Designing a small protein to bind the type III effector Maj

A binder at this site on the type III effector Maj has to solve two chemical problems at once. It must cover greasy and aromatic side chains displayed on several helices, and it must accommodate the arginines, acidic residues and exposed backbone around them. Burying the first kind of surface is generally favorable, whereas burying a polar group without a partner is costly.

The target's sequence is MAAIEKQYLYTPKAFSCGKVASPADKNQGSAKLFSFAKLNKLSKDTTLQCFGRYYREDVLKNPSGADHGNIRNFMEFGWDGVSFPDGLALKEK

The starting binder, a 77-residue miniprotein, is SGSLSEENLEFLKKKLQELKNEYPELFDDEDAPVLRKILKSVSKEISDPKKAEILLEIQFEFHIEDFRKKYFGGEDD

All structures and binding effects here are computed estimates, and none has been tested by experiment.

The binder meets the target mainly through its second and third helices. Each candidate makes one or two substitutions in the working design, meaning the best binder so far, and is compared with it.

1. Q: Is His63 to Asp, in the binder's third helix, predicted to strengthen its hold on the target? A: Yes, predicted binding strengthens. Histidine only rests against the target's Arg53, while aspartate also hydrogen-bonds to that residue's backbone, so a short polar side chain seems to fit here. The binder's Leu26 and Lys51 also gain hydrogen bonds, to the target's Arg53 and Asn40 respectively. Asp63 enters the working design.

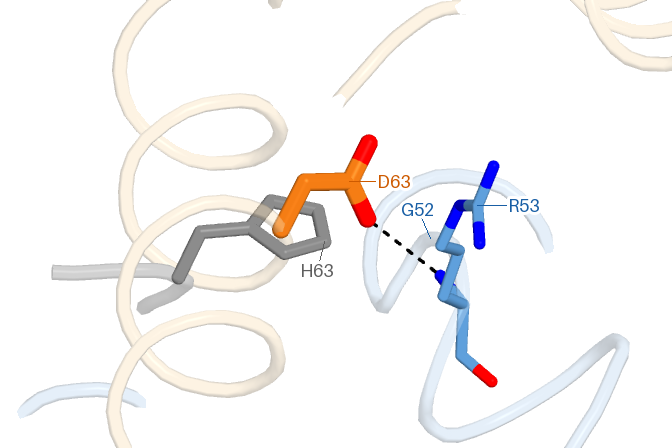
His63 to Asp beside the target's Gly52 and Arg53, with the old side chain gray, the new one orange and target residues blue. Throughout, dashed lines are the polar contacts of just the one model drawn; the text goes by what most predictions agree on, which may be fewer bonds.

2. Q: Does Lys51 to Glu help or hurt predicted binding? A: It hurts badly. This third-helix lysine lies against the target's Phe36, hydrogen-bonds to its Asn40 and forms a salt bridge with its Glu92. The candidate has no reliable bound pose, plausibly because reversing the charge turns that attraction into repulsion. Lys51 stays.

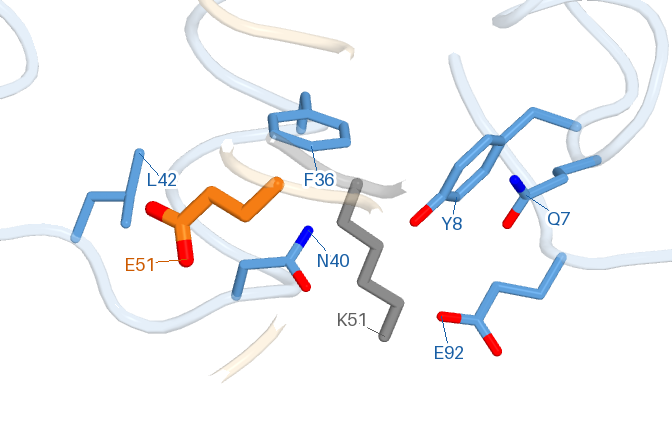
Lys51 to Glu, overlaid on the earlier pose, near the target's Phe36, Asn40 and Glu92.

3. Q: Is a candidate with Gln59 to Glu and Asp63 to Trp an expected improvement on the working design? A: No, it is a predicted step backward. Gln59 had nestled against the target's Cys50 and Gly52, and Asp63 had bonded to its Arg53 backbone. The new placement is uncertain, and either the added charge or the bulky ring could be responsible.

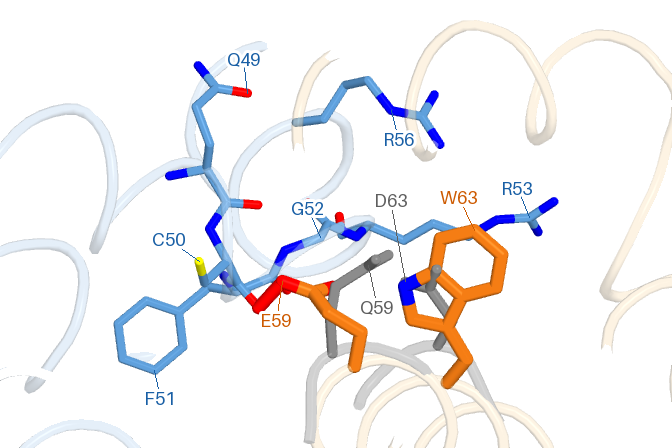
Gln59 to Glu and Asp63 to Trp near the target's Cys50, Gly52 and Arg53.

4. Q: True or false: Glu45 to Gly with Gln59 to Asn changes predicted binding very little. A: False; it deteriorates. In the second helix, Glu45 hydrogen-bonds to the target's Ser43 and Thr46, whereas glycine merely grazes its Leu42. Asn59 gains bonds to the backbone of the target's Gln49 and Cys50 but leaves Gly52. Losing the glutamate's bonds may outweigh that gain.

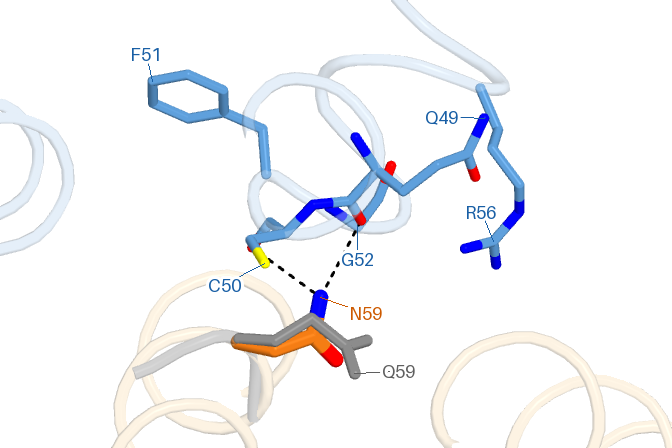
Gln59 to Asn beside the target's Gln49, Cys50 and Gly52.

5. Q: Do Glu45 to Phe and Asp63 to Asn tighten the modeled grip on the target? A: No, predicted binding gets weaker. No dependable pose emerges, so the new contacts are unknown. Asparagine could in principle still bond to the target's Arg53 backbone, but phenylalanine cannot replace the hydrogen bonds to its Ser43 and Thr46, making position 45 the likelier cause.

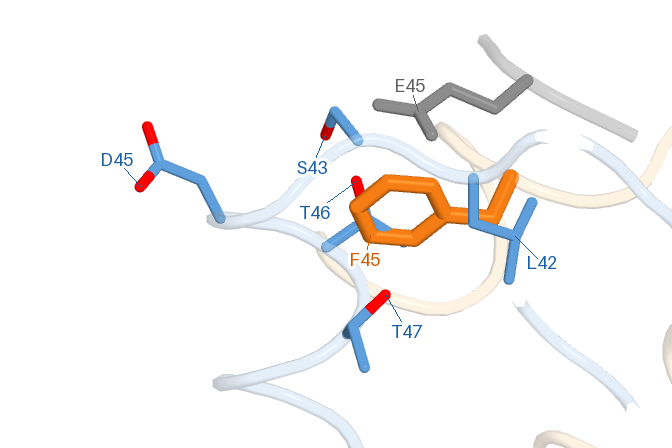
Glu45 to Phe, superimposed on the earlier pose, near the target's Ser43 and Thr46.

6. Q: Does pairing Glu45 to Phe with Glu57 to Trp help or hurt in the prediction? A: It hurts greatly. The binder's Glu57, in the third helix, had hydrogen-bonded to the backbone of the target's Met1 and Ala3. Two polar anchors give way to rings at once, which may explain why the binder cannot be placed with confidence.

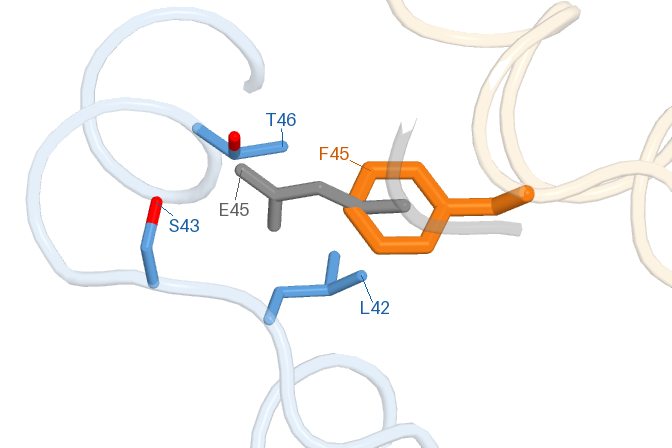
Glu45 to Phe near the target's Leu42, Ser43 and Thr46.

7. Q: Are Leu19 to Tyr and Glu65 to Ala together predicted to improve on the working design? A: Yes, they are a computed improvement. Position 19, in the first helix, makes no lasting target contact either way. Glu65 lay against the target's Tyr54, which alanine only brushes, and the binder's Ser41 now meets the target's Thr46. These contacts do not explain the gain. Both substitutions carry forward.

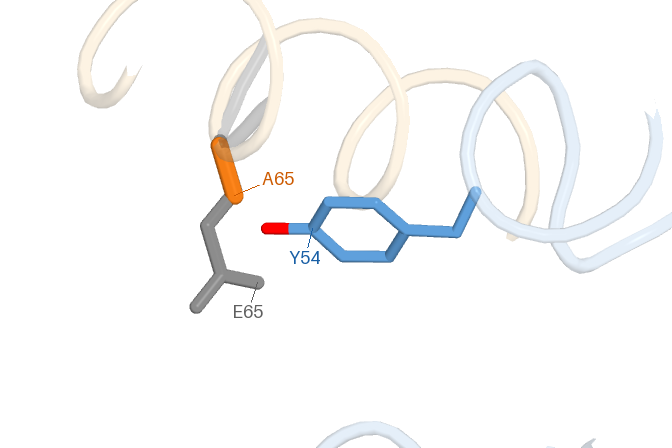
Glu65 to Ala beside the target's Tyr54.

8. Q: True or false: Lys50 to Phe with Asp66 to Asn has little effect on computed binding. A: False; it improves. Both side chains at position 50 only skim the target's Gln7. Asp66 sat close to the target's Asp58, like charge against like. Neutral asparagine keeps the backbone hydrogen bond with the target's Tyr54 and also lies against its Arg53. Relief of repulsion is a plausible reason, though the substitutions are not separated. Both join the working design.

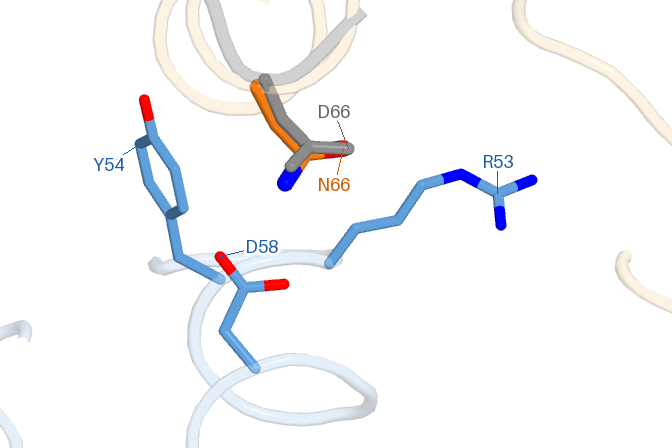
Asp66 to Asn among the target's Arg53, Tyr54 and Asp58.

9. Q: Should Glu57 to Leu with Ala65 to Tyr strengthen binding, according to the prediction? A: No, it becomes far weaker, with no trustworthy pose. Leucine cannot reproduce the glutamate's hydrogen bonds to the backbone of the target's Ala3 and Ile4. Tyrosine may also crowd the spot where the binder's alanine now sits against the target's Tyr54.

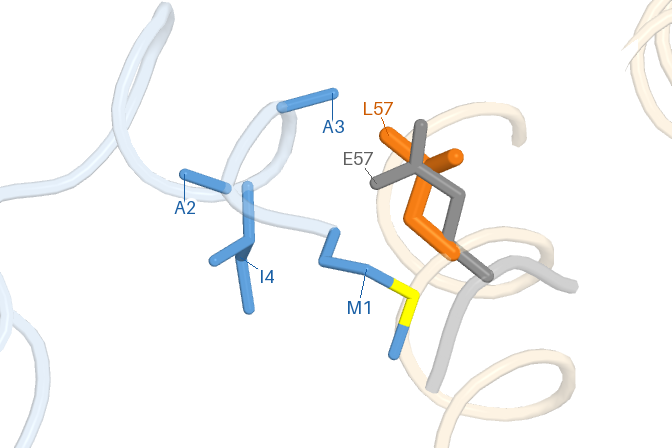
Glu57 to Leu near the target's Met1, Ala2, Ala3 and Ile4.

10. Q: Do Asp31 to Thr and Asp63 to Asn help or hurt modeled binding? A: Neither. In the second helix, threonine trades a salt bridge with the target's Arg53 for a hydrogen bond. Asn63 keeps the aspartate's bond to the Arg53 backbone, suggesting that size and hydrogen bonding matter more there than charge. The working design is unchanged.

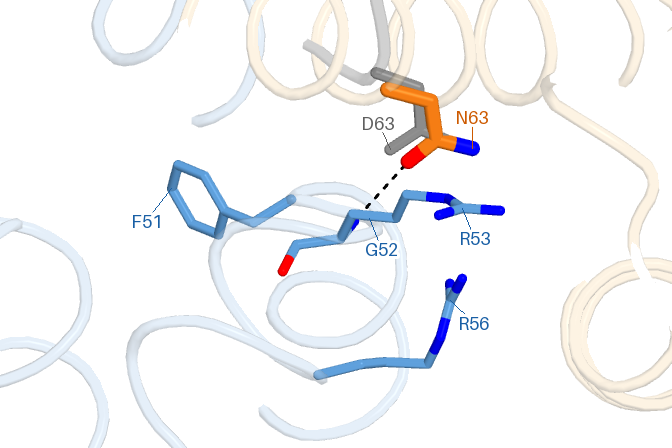
Asp63 to Asn beside the target's Gly52, Arg53 and Arg56.

11. Q: Is the candidate with Asp28 to Glu and Asn66 to Asp a predicted advance? A: No, it is a step back. Loop residue 28 loses its faint touch on the target's Arg53. Asp66 again puts negative charge near the target's Asp58, and the binder's Ala65 loses its hold on the target's Tyr54. This fits the idea that position 66 is better left neutral.

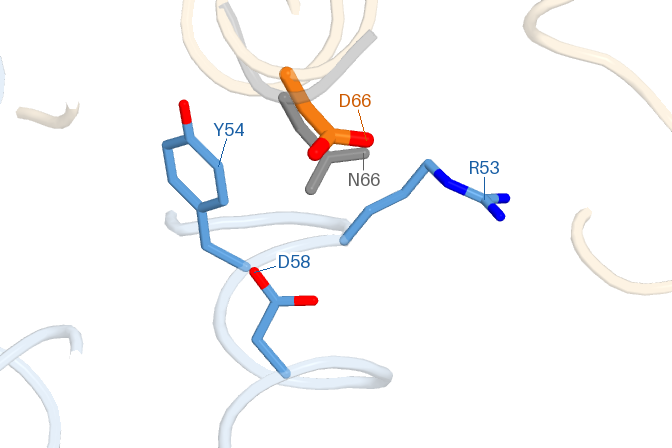
Asn66 to Asp near the target's Arg53, Tyr54 and Asp58.

12. Q: True or false: Phe62 to Met with Lys69 to Gln leaves expected binding nearly unchanged. A: False; it deteriorates. Methionine touches the same target residues as phenylalanine, namely Gly29, Leu33, Phe51 and Tyr54. Gln69 even hydrogen-bonds to Tyr54, which lysine hardly reached. The contacts offer no clear explanation, though a rigid ring may fill this aromatic pocket better than a flexible chain.

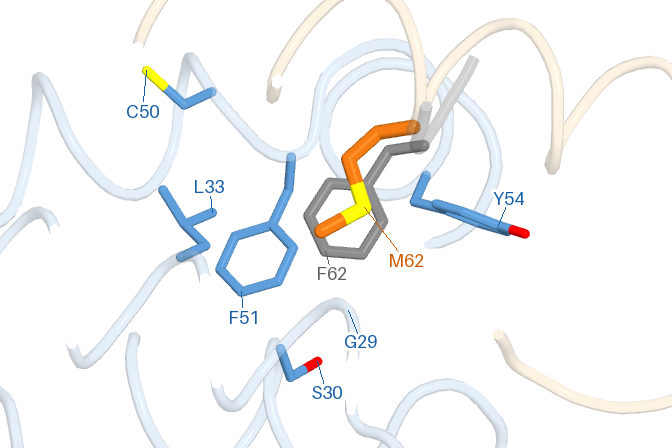
Phe62 to Met among the target's Gly29, Leu33, Phe51 and Tyr54.

13. Q: Do Ile54 to Asn and Ala65 to Val strengthen predicted binding? A: No, it weakens. The binder's Ile54 fits among the target's Ala3, Ile4, Gln7, Tyr8 and Phe36. Asparagine bonds to the Ile4 backbone but retreats from Ala3, Gln7 and Tyr8, probably a poor trade in a greasy patch. Val65 also lacks alanine's backbone hydrogen bond with the target's Tyr54.

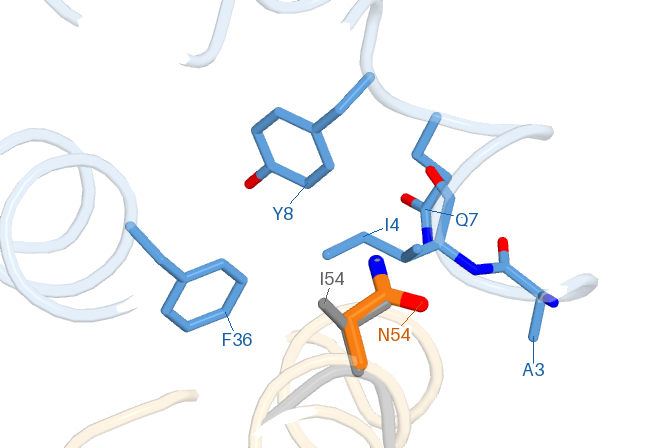
Ile54 to Asn among the target's Ala3, Ile4, Gln7, Tyr8 and Phe36.

14. Q: Are Lys51 to His and Glu53 to Arg expected to help or hurt? A: They hurt the prediction severely. Histidine hydrogen-bonds to the target's Gln7 and Asn40 and meets its Phe36, but the salt bridge to its Glu92 is gone. The new arginine loses the glutamate's contact with the target's Ala3. As in candidate 2, removing the positive charge at position 51 is a likely contributor.

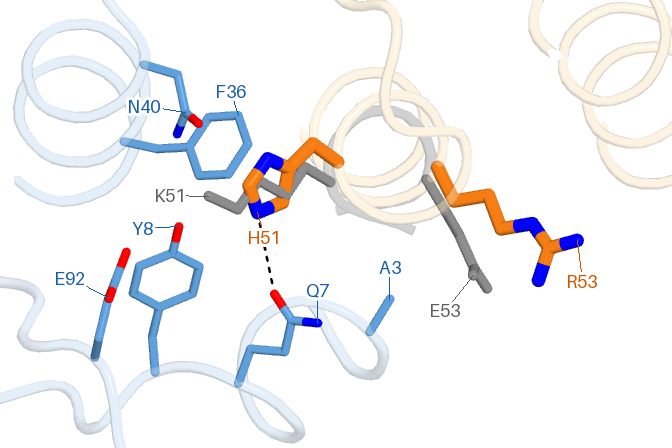
Lys51 to His and Glu53 to Arg near the target's Ala3, Gln7, Asn40 and Glu92.

15. Q: Is Ile54 to Val with Lys69 to Glu a modeled improvement over the working design? A: No, it is on par. Valine lets go of the target's Gln7 but still covers its Ala3, Ile4, Tyr8 and Phe36, while Glu69 adds a hydrogen bond to its Tyr54. A smaller hydrophobic residue seems tolerable at position 54. This candidate is not carried forward.

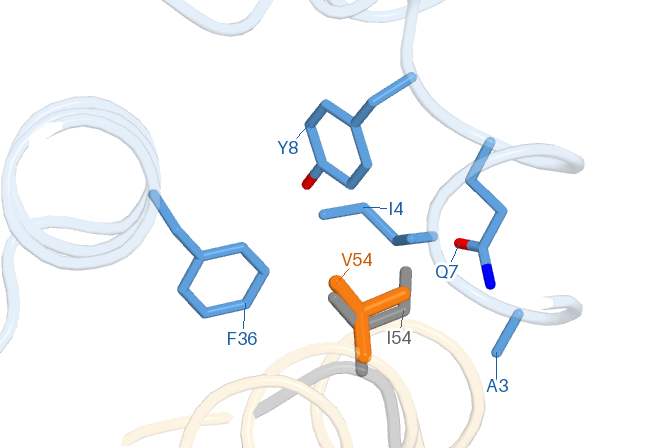
Ile54 to Val beside the target's Ala3, Ile4, Gln7, Tyr8 and Phe36.

16. Q: True or false: Val42 to Ile with Ile54 to Val makes little difference to predicted binding. A: False; it improves. In the second helix, Val42 scarcely reached the target's Thr46, whereas the longer isoleucine settles against its Cys50. Val54 makes the same contacts as in candidate 15, which points to the added packing at position 42 without proving it. Both substitutions enter the working design.

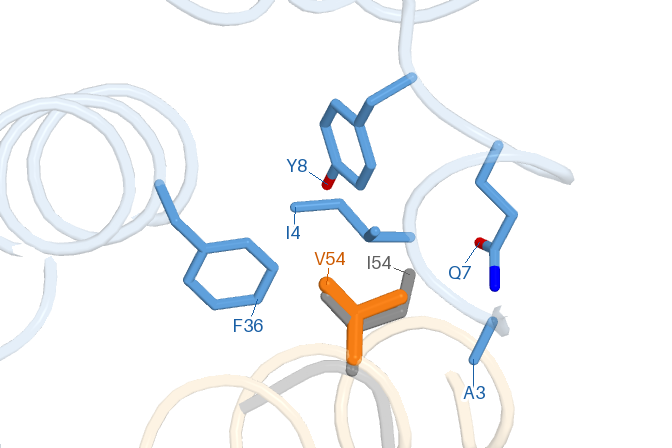
Ile54 to Val near the target's Ala3, Ile4, Gln7, Tyr8 and Phe36.

17. Q: Do Ser41 to Val and Asp63 to His give a stronger computed hold on the target? A: No, a much weaker one. Valine sits more fully against the target's Thr46 than serine did, but histidine gives up the bond to its Arg53 backbone. The binder's Leu26 also loses Arg53, and its Ile42 loses the target's Cys50. Salt bridges gained elsewhere apparently cannot compensate, and the result agrees with candidate 1.

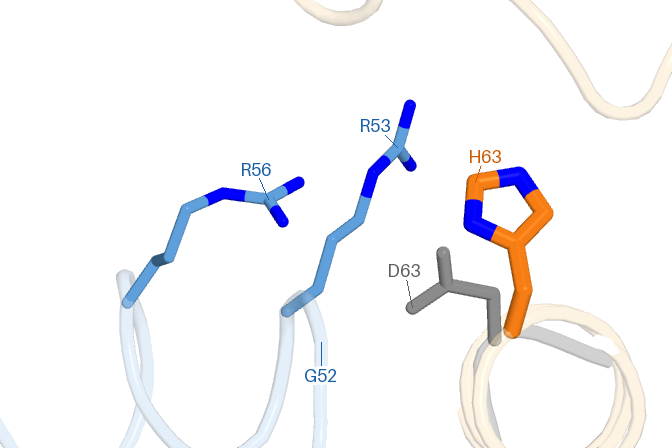
Asp63 to His beside the target's Gly52, Arg53 and Arg56.

18. Q: Does Asp28 to Glu with Glu57 to Phe help or hurt expected binding? A: It hurts sharply. Glu28 again makes no stable target contact. Phenylalanine lies against the target's Met1 and Ile4 but forfeits the hydrogen bonds to the backbone of its Ala3 and Ile4. Tryptophan, leucine and phenylalanine at binder position 57 all accompany large predicted losses, suggesting those bonds matter, although each comes with a second substitution.

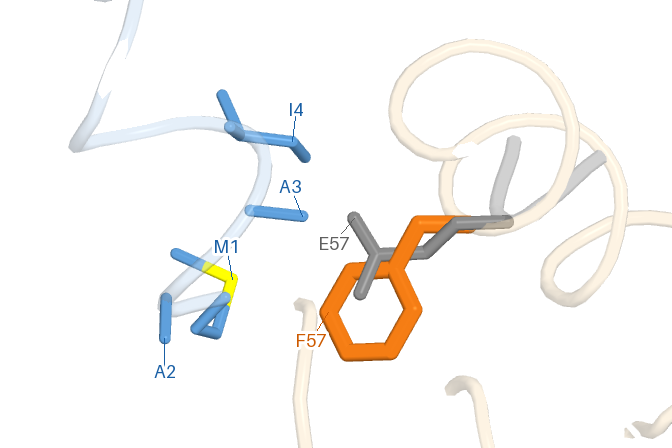
Glu57 to Phe beside the target's Met1, Ala2, Ala3 and Ile4.

19. Q: Is the candidate with Phe50 to Glu and Asp77 to Asn predicted to surpass the working design? A: No, they are about level. Glutamate hydrogen-bonds to the target's Gln7, as phenylalanine did through a backbone bond. At the binder's tail, asparagine loses only glancing contacts, including one with the target's Asn27. Both positions appear permissive, and the working design stands.

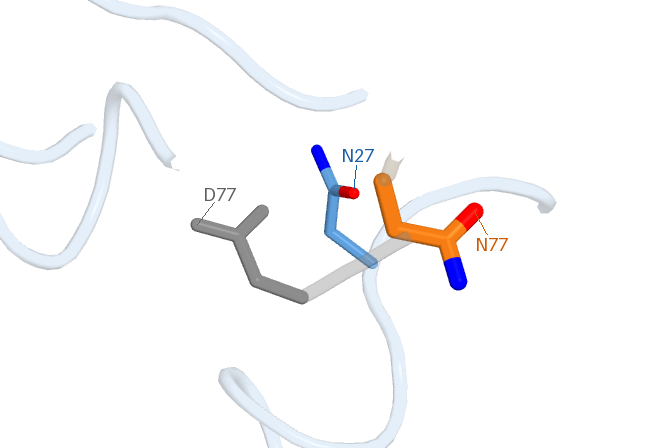
Asp77 to Asn near the target's Asn27, with the old binder overlaid on the new pose.

The best design overall is candidate 16, which has a confidently modeled interface and is predicted to bind far better than the start. It carries Leu19 to Tyr, Val42 to Ile, Lys50 to Phe, Ile54 to Val, His63 to Asp, Glu65 to Ala and Asp66 to Asn.

Its sequence is SGSLSEENLEFLKKKLQEYKNEYPELFDDEDAPVLRKILKSISKEISDPFKAEVLLEIQFEFDIANFRKKYFGGEDD

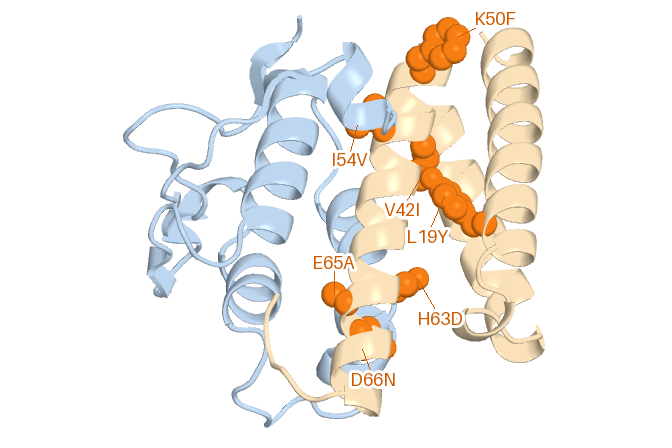
The final complex, with the target pale blue, the binder pale orange and side chains that differ from the start as orange spheres.

What does this target want from a binder? The predictions favor a hydrophobic center: binder Ile46, Val54, Leu55 and Ile58 around the target's Phe36, Ile42 against its Cys50, and the Phe62 ring beside its Phe51 and Tyr54.

Around that center, they favor matched polar groups. The binder's Lys51 supplies a positive charge for the target's Glu92, its Glu45 bonds to the target's Ser43 and Thr46, and its Glu57 meets exposed backbone at the target's Ala3 and Ile4. Position 63 suits a short aspartate or asparagine that can reach the target's Arg53 backbone. Near the target's Tyr54, a small residue at binder position 65 and a neutral one at 66 fare best.

The predictions argue against removing the positive charge at 51, replacing the glutamates at 45 or 57 with nonpolar residues, placing rings at 63, making 54 polar, or putting an acid at 66 beside the target's Asp58. Most of these lessons come from paired substitutions, so the firmest are those tested alone: aspartate over histidine at 63, and lysine over glutamate at 51.